# Designing an antibody Fv against a DUF2783 domain-containing protein

Target, a DUF2783 domain-containing protein from Pseudomonadota: MSHLNRSPNIPDPDGFYEALIQAQRDLSDAQADAFLAKLVLILANHVGDRAVLTEARELARRNTLENPPQ

Starting Fv, numbered sequentially along each chain: VH: QVQLQESGPGLVKPSETLSLTCTVSGGFTSFKYFYWTWIRQSPGKGLEWIGHIDGKGNTYYNPSLKSRLTISIDTSKTQFSLKLSSVTAADTAIYYCVRFQYLLGQAIWGQGTMVTVSS VL: DIQMTQSPSSLSASVGDRVTITCQASQDISDYLNWYQQKPGKAPKLLIYDADILSTGVPSRFSGSGSGTDFTFTISSLQPEDIATYFCQHTYKNQSAFGGGTKVEIK

Folding the sequences together gives this model.
């Protein structure tokens, strides 16, 4: 049975965060929202595992609802 | 490698305002994606969460301190700060600044700074 | 406010012993519970996040379990370098609080 890997798996996480911020440089708020939505779909297509993708979506939703942004 | 360093006076008089700054340096210094947190530890006691500010400027405070507490970010200086007004001896502690990414299990702590509240 | 009750406050054990520490939350916090190790004169080090996930570089003798209100931290075979104080922390509802800590010593 496939499970979402919740253990640390991003090499150089700060380098990744920086690249993500740089990719959004000079984007409007609307463009940044579209960029992140497209990135999610591209990564989900790469993952390609329904059980893993379901767990990821449910985790993100639960975390957002239980720790809401202001 | 990112480093956090607390700075501020080590001695504060009762009733005055404790003011600390955390300087973020050593690589990636954006405030986005993290919880920028103050935590204190009284000598011989456990840890107490003071509050945090996120990359959008939203603040969350310990209810017991909220009425005396301000946490803020200065992105131009890559710093975030703590102000705690009307201090008493009960506020004597080691103060830590911390960068948290809870979803991915990441925490970077400063080395801590001792603050004593005394006449 | 969510309070974390951690027990025991101290313990003493031999090298190789299994050590168990517990935290109880005053209300359901799902799995939003971390464990830290703190050595004298140093900042806490994150060992376990979200109840049971090891942080980067943490030895496999450390483990965590639980959800809801009752959480357990275990060292399967105590080593001399594990002398420290251990803390739990909840991170639920954009708030946080720490347990009172458990001082672990070697006999």
């Amino acid at each position: 049975m496939s499970h979402l890997n919740r253990s640390p798996n991003i090499p150089d996480p700060d380098g990744f965060y920086e690249a993500l911020i740089q990719a959004q440089r000079d984007l409007s708020d609307a463009q940044a929202d579209a960029f992140l939505a497209k990135l999610v779909l591209i990564l989900a297509n790469h993952v390609g595992d329904r059980a893993v993708l379901t767990e990821a979506r449910e985790l993100a939703r639960r975390n957002t609802l239980e720790n809401p942004p202001q | 490698q990112v480093q956090l360093q607390e700075s501020g006076p080590g001695l504060v008089k009762p009733s005055e305002t404790l003011s600390l700054t955390c300087t973020v340096s050593g690589g990636f210094t954006s405030f986005k994606y993290f919880y920028w947190t103050w935590i204190r530890q009284s000598p011989g006691k456990g840890l107490e969460w003071i509050g945090h500010i996120d990359g959008k400027g939203n603040t969350y405070y310990n209810p017991s301190l909220k009425s005396r507490l301000t946490i803020s970010i200065d992105t131009s200086k890559t710093q975030f700060s703590l102000k705690l007004s009307s201090v008493t001896a009960a506020d004597t502690a080691i103060y830590y600044c911390v960068r948290f990414q809870y979803l991915l299990g990441q925490a970077i702590w400063g080395q801590g700074t001792m603050v004593t509240v005394s006449s | 406010d969510i309070q974390m009750t951690q027990s025991p406050s101290s313990l003493s054990a031999s090298v190789g012993d299994r050590v168990t520490i517990t935290c109880q939350a005053s209300q359901d916090i799902s799995d939003y519970l971390n464990w830290y190790q703190q050595k004298p004169g140093k900042a806490p080090k994150l060992l376990i996040y979200d109840a049971d996930i090891l942080s980067t570089g943490v030895p496999s003798r450390f483990s965590g379990s639980g959800s809801g209100t009752d959480f357990t931290f275990t060292i399967s075979s105590l080593q001399p370098e594990d002398i420290a104080t251990y803390f739990c922390q909840h991170t639920y509802k954009n708030q946080s609080a720490f347990g009172g800590g458990t001082k672990v010593e070697i006999k």

All structures and binding outcomes here are computed predictions, not measurements.

## CDR-H1 and CDR-L1

Problem: In round 1, how does VH Ser30Gly/VL Ser30Arg compare with the starting design?

Solution: It is predicted to bind worse. VH Ser30 only grazes target Ile21, and VL Ser30 grazes target Arg62 and Glu66. The variant has no reliable pose, so explanations are tentative: glycine may loosen its loop, and arginine may be repelled by target Arg62.

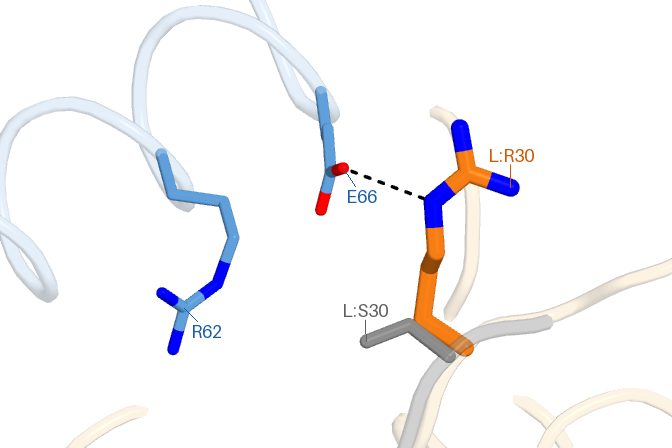
VL Ser30Arg near target Arg62 and Glu66, with the old side chain gray, the new one orange and target residues blue. In every panel, a dashed line is a polar contact in that particular model; the description keeps to bonds found in a majority of the models.

Problem: What does VH Phe28Pro/VL Asp31Asn do in round 2?

Solution: This pair is far more likely to bind, by the model, and becomes the running best. VH Phe28 lay across target Asp14, Tyr17, Glu18 and Ile21, whereas proline keeps only Asp14 and Tyr17. Next door, VH Thr29 now packs against target Glu18 and hydrogen-bonds to it through backbone and side chain. The small, rigid proline may make room for this. VL Asn31 gives up the aspartate's salt bridge to target Arg6, and the two mutations' effects cannot be separated.

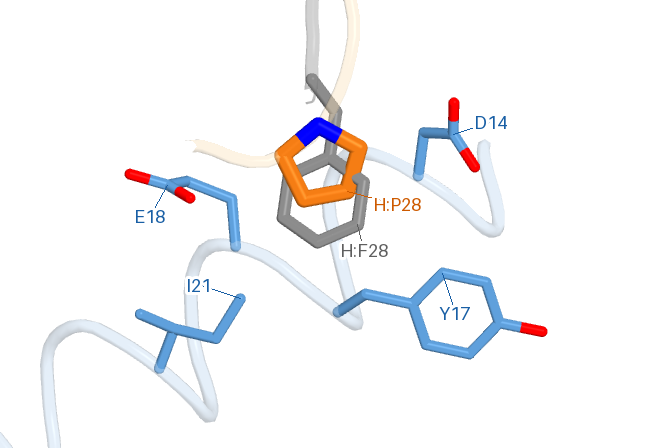
VH Phe28Pro beside target Asp14, Tyr17, Glu18 and Ile21.

## The heavy chain and the helix around target Tyr17

Problem: Round 3 brings VH Ser30Leu/Asn58Ser. How does it fare?

Solution: Predicted binding is much worse than for the running best. VH residue 30 shifts from target Ile21 to Glu18, while VH Thr29 loses its packing and side-chain hydrogen bond there, so the bulkier leucine may be displacing it. In CDR-H2, VH Ser58 touches target Gln70 as asparagine did.

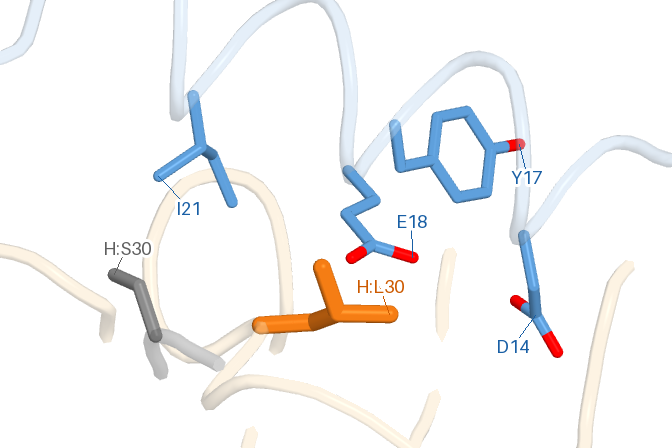
VH Ser30Leu with target Asp14, Tyr17, Glu18 and Ile21.

Problem: What follows from VH Tyr33Glu/Arg99Pro in round 4?

Solution: The variant is much less likely to bind, by the model. VH Tyr33 rested on target Tyr17, Leu20 and Ile21 and hydrogen-bonded to Gln24, while VH Arg99 in CDR-H3 formed a salt bridge with target Asp14. No dependable pose emerges, but glutamate seems ill suited to a hydrophobic patch, and proline cannot pair with an acid.

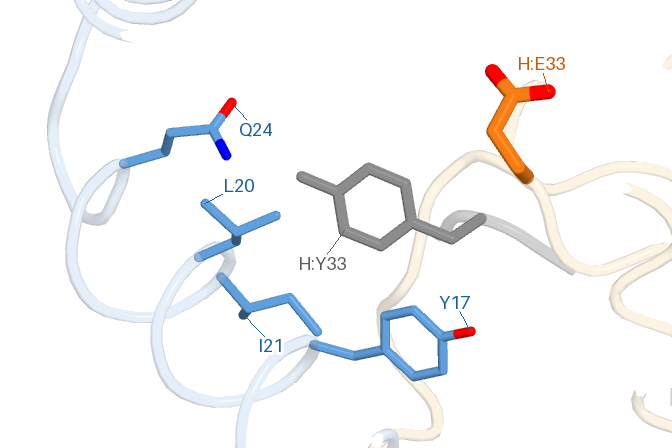
VH Tyr33Glu, laid onto the earlier design's pose, with target Tyr17, Leu20, Ile21 and Gln24.

Problem: Round 5 tries VH Pro28Phe/Tyr35Asp. What happens?

Solution: It is predicted to bind worse. The restored phenylalanine again reaches target Glu18 and Ile21, but VH Thr29 loses its hold on Glu18. Neither tyrosine nor aspartate at VH 35 makes steady target contact. Broader packing by the ring appears not to repay the lost hydrogen bonds, though the aspartate may also matter.

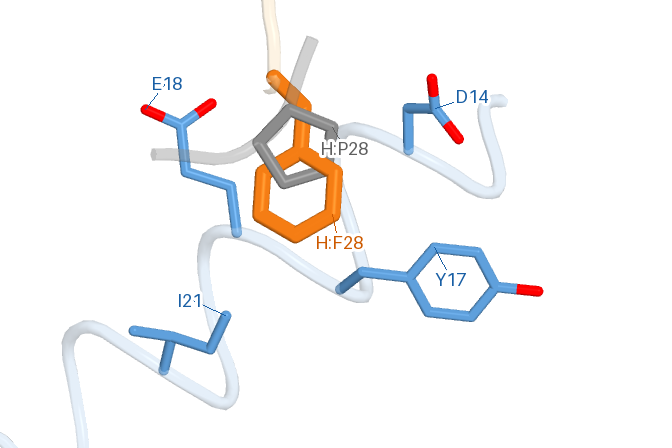
VH Pro28Phe next to target Asp14, Tyr17, Glu18 and Ile21.

Problem: How does VH Pro28Phe/Leu104Phe do in round 6?

Solution: By the model, binding is far less likely. VH Thr29 again lets go of target Glu18. In CDR-H3, VH Leu104 packed against target Tyr17, whereas phenylalanine only brushes Tyr17 and Pro8. The flat ring may fit this spot less well than a branched chain.

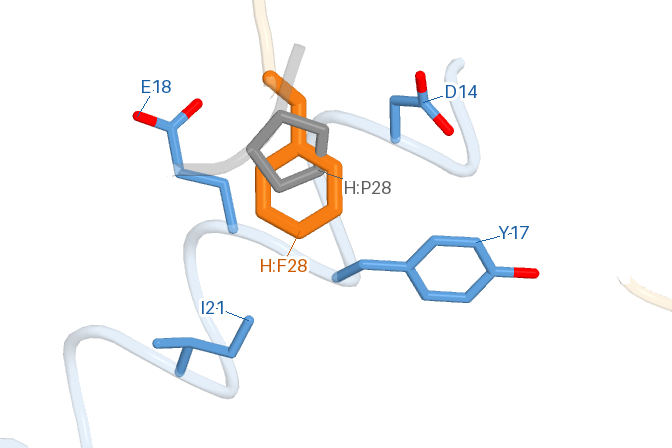
VH Pro28Phe among target Asp14, Tyr17, Glu18 and Ile21.

Problem: And VH Pro28Phe/VL Tyr92Phe, in round 7?

Solution: This pair is predicted to bind worse than the running best. In CDR-L3, VL Phe92 packs on target Glu66 just as tyrosine did. The visible loss is once more between VH Thr29 and target Glu18, which points toward VH Phe28 without proving it responsible.

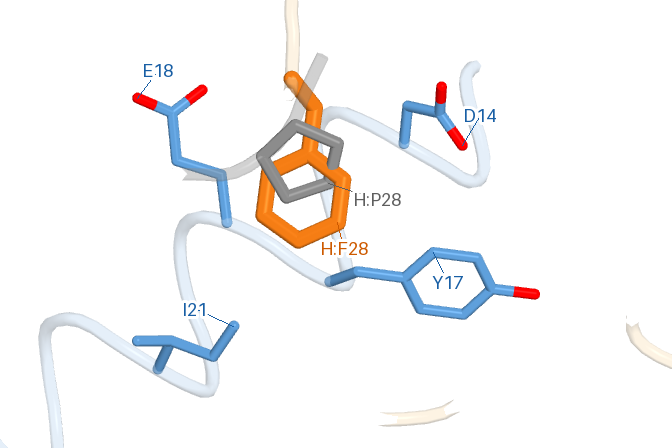
VH Pro28Phe facing target Asp14, Tyr17, Glu18 and Ile21.

Problem: What comes of VH Thr29Asp/Leu104Asn in round 8?

Solution: The variant is predicted to bind far worse, and its pose is uncertain. Aspartate would put a negative charge beside target Glu18, where threonine donated a hydrogen bond. Asparagine would replace leucine's hydrophobic contact with target Tyr17 with a polar amide. Either could be costly.

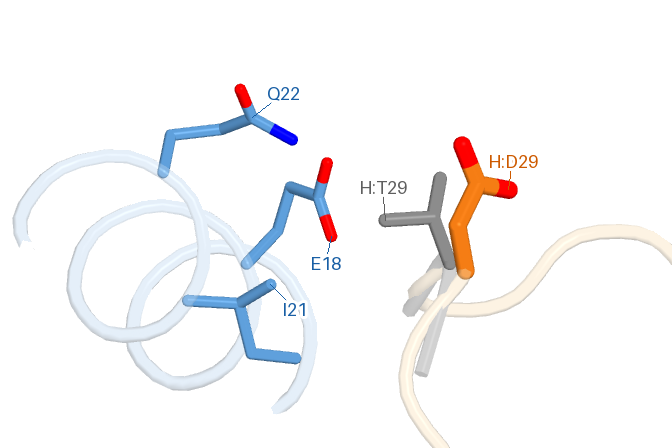
VH Thr29Asp, laid onto the earlier design's pose, near target Glu18, Ile21 and Gln22.

## The light chain and the target's two ends

Problem: Round 9 introduces VL Tyr32Phe/Tyr49Glu. What is the result?

Solution: It is far less likely to bind, by the model. VL Tyr32 packed on target Asn63 and Glu66 and hydrogen-bonded to Glu66. VL Tyr49, a framework residue, bonded to the backbone of target Arg6 and lay against Pro8. With no trustworthy pose, the loss of both tyrosine hydroxyls is only a plausible cause.

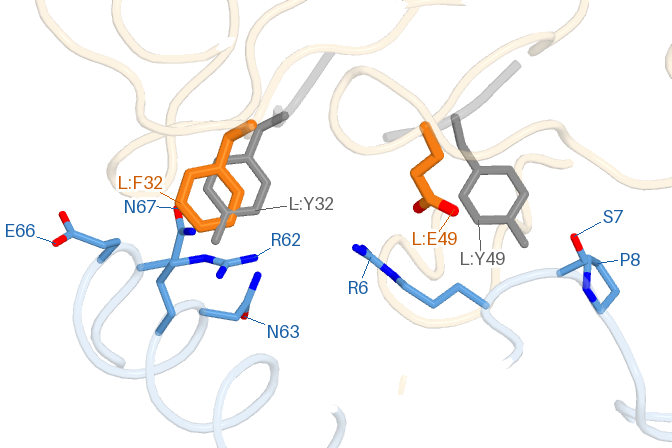
VL Tyr32Phe/Tyr49Glu with target Arg6, Ser7, Pro8, Arg62, Asn63, Glu66 and Asn67.

Problem: What is the effect of VH Tyr35Ser/VL Thr91Ile in round 10?

Solution: The pair is predicted to bind better and is carried forward as the running best. VL Thr91 scarcely met target Asn67, but isoleucine packs against Pro68 and Pro69, whose rings suit a hydrophobic partner. VH Ser35 just brushes target Pro69, where tyrosine had no steady contact.

The target's tail also changes partners. Its Pro69 gains VH His52 and Tyr102, and its Gln70 leaves VH Asn58 and Tyr60 for a backbone hydrogen bond with VH Tyr102. Serine may open the space that isoleucine helps line, but neither is tested alone.

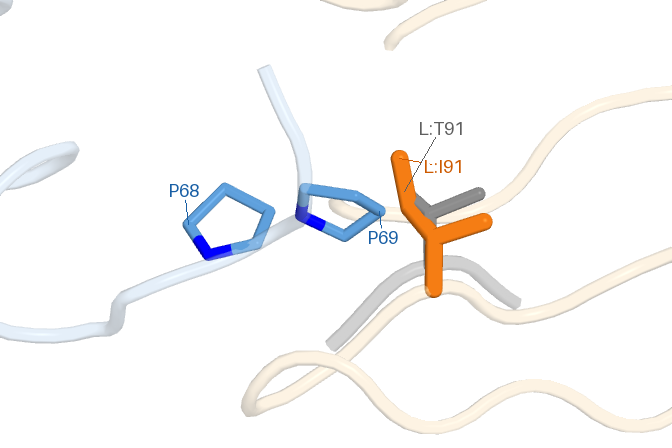
VL Thr91Ile beside target Pro68 and Pro69.

## CDR-H3 and the surrounding loops

Problem: In round 11, how does VH Tyr33Phe/Gln106Arg compare?

Solution: Its predicted binding is much worse. VH Phe33 still packs on target Leu20 and Ile21 but cannot hydrogen-bond to Gln24. VH Arg106 keeps target Pro13 and gains a salt bridge with Asp14, yet loses glutamine's packing and hydrogen bond with Tyr17. VH Thr29 also loses its hydrogen bonds to target Glu18. The new charge pair apparently cannot compensate.

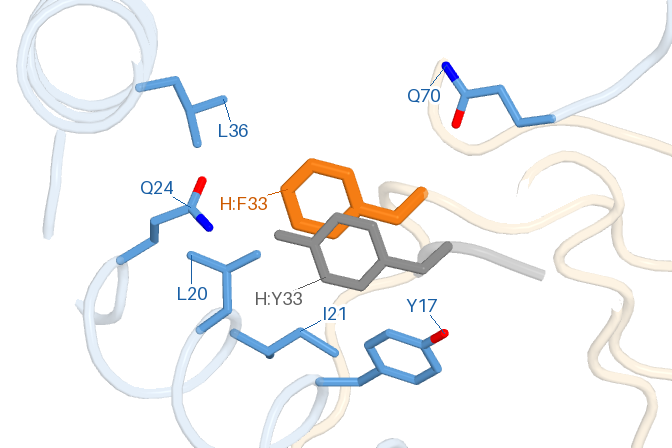
VH Tyr33Phe with target Tyr17, Leu20, Ile21 and Gln24 among the residues drawn.

Problem: What does round 12 show for VH Ser35Lys/Leu103Ser?

Solution: By the model, this variant is much less likely to bind. VH Ser35 lightly touched target Pro69, and VH Leu103 brushed target Asn63 and Gln70. Neither replacement makes steady contact. VH His52 and Tyr102 lose target Pro69, and Gln70 returns to VH Tyr60. The long lysine may crowd the tail out, though losing leucine could contribute.

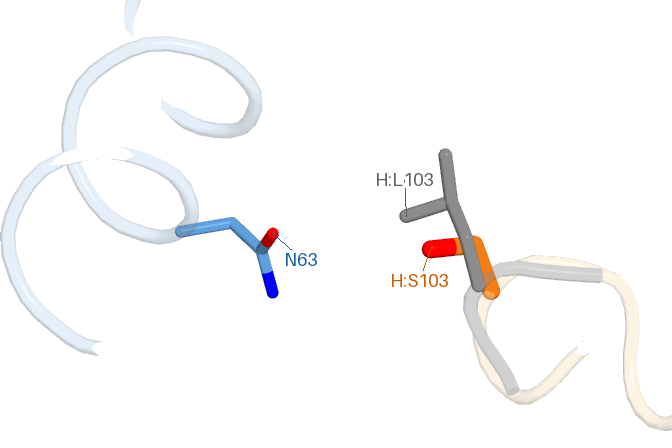
VH Leu103Ser near target Asn63.

Problem: Round 13 applies VH Pro28Phe/VL Ile91Thr. Where does that lead?

Solution: The design is predicted to bind worse. VL Thr91 keeps target Pro69 but not Pro68, and the phenylalanine's broader packing again comes with VH Thr29 releasing target Glu18. Both regions change, so the cost cannot be assigned to one.

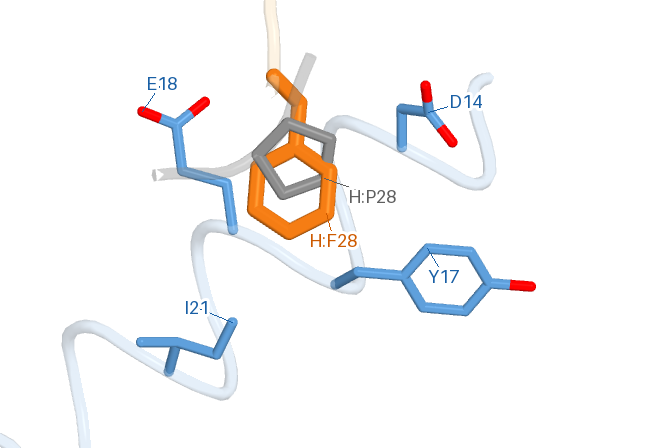
VH Pro28Phe alongside target Asp14, Tyr17, Glu18 and Ile21.

Problem: How does VH Tyr102Phe/VL Thr56Leu fare in round 14?

Solution: It is about as likely to bind, by the model, and the running best stays. VH Phe102 keeps the packing on target Pro69 and Gln70 and the backbone bond to Gln70, suggesting the hydroxyl is dispensable. In CDR-L2, VL Leu56 touches target Pro8 as threonine did.

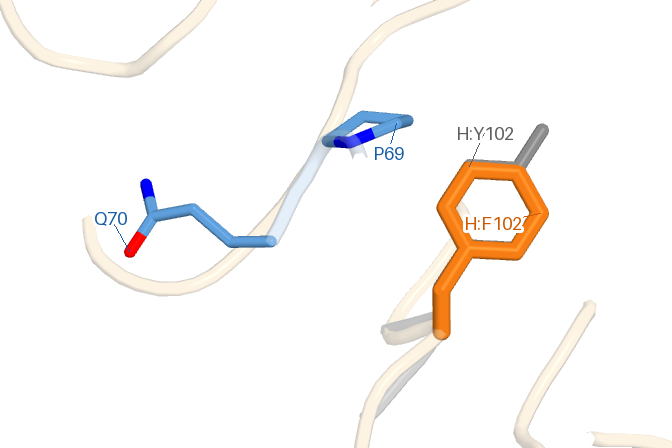
VH Tyr102Phe against target Pro69 and Gln70.

Problem: What happens with VL Tyr49Thr/Tyr92Arg in round 15?

Solution: This pair is predicted to bind worse. VL Thr49, probably too short, loses the bond to the backbone of target Arg6. VL Arg92 packs on target Glu66 without forming a salt bridge, and neighbouring VL Lys93 loses its backbone bond to that glutamate.

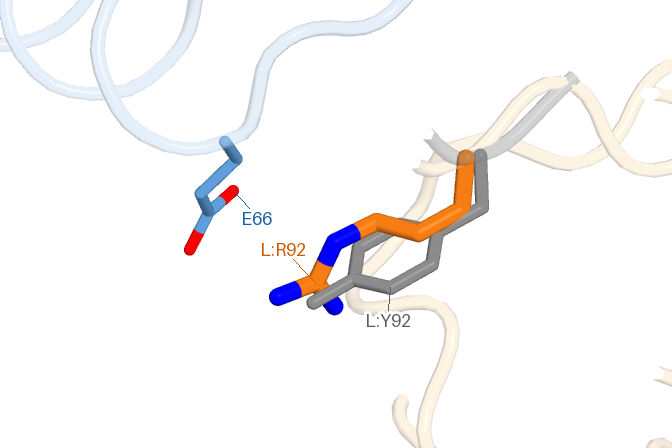
VL Tyr92Arg beside target Glu66.

## What this target wants from a binder

The best design comes from round 10 and carries VH Phe28Pro/Tyr35Ser and VL Asp31Asn/Thr91Ile. It is predicted to bind far better than the start, with a confidently modelled interface.

Final sequence: VH: QVQLQESGPGLVKPSETLSLTCTVSGGPTSFKYFSWTWIRQSPGKGLEWIGHIDGKGNTYYNPSLKSRLTISIDTSKTQFSLKLSSVTAADTAIYYCVRFQYLLGQAIWGQGTMVTVSS VL: DIQMTQSPSSLSASVGDRVTITCQASQDISNYLNWYQQKPGKAPKLLIYDADILSTGVPSRFSGSGSGTDFTFTISSLQPEDIATYFCQHIYKNQSAFGGGTKVEIK

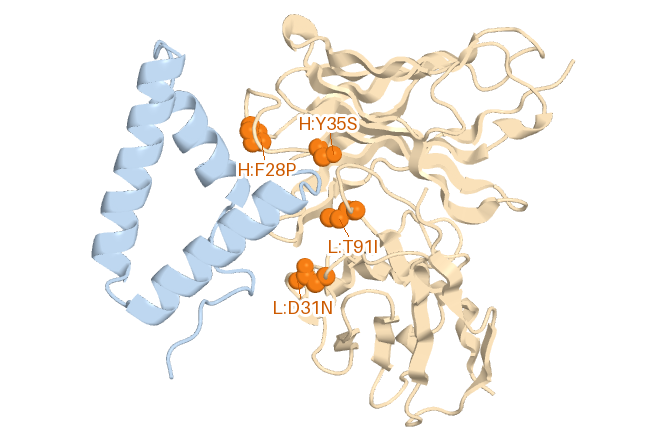
The final complex, with the target pale blue, the binder pale orange and side chains that differ from the start as orange spheres.

Mutations come in pairs throughout, so preferences at single positions are inferred. Along the target's helix, the predictions favor compact VH Pro28 and Ser30 flanking VH Thr29, which hydrogen-bonds to target Glu18. They favor VH Tyr33 for target Leu20, Ile21 and Gln24, and positively charged VH Arg99 for target Asp14. Target Tyr17 is served by hydrophobic VH Phe34 and Leu104 and the amide of VH Gln106.

At the target's tail, the predictions favor hydrophobic VL Ile91, a small VH residue 35 and an aromatic ring at VH 102 around target Pro68 and Pro69. VL Tyr32 and the backbone of VL Lys93 hold target Glu66, and VL Asn94 bonds to target Asn67. At the other end, VL Tyr49 and acidic VL Asp50 hold target Arg6.

The predictions disfavor bulk at VH 28, 30 or 35, acids facing target Glu18 or the Leu20 and Ile21 patch, and replacing tyrosines whose hydroxyls bond to the target. They also give no support to trading an established hydrogen bond for a new charge pair.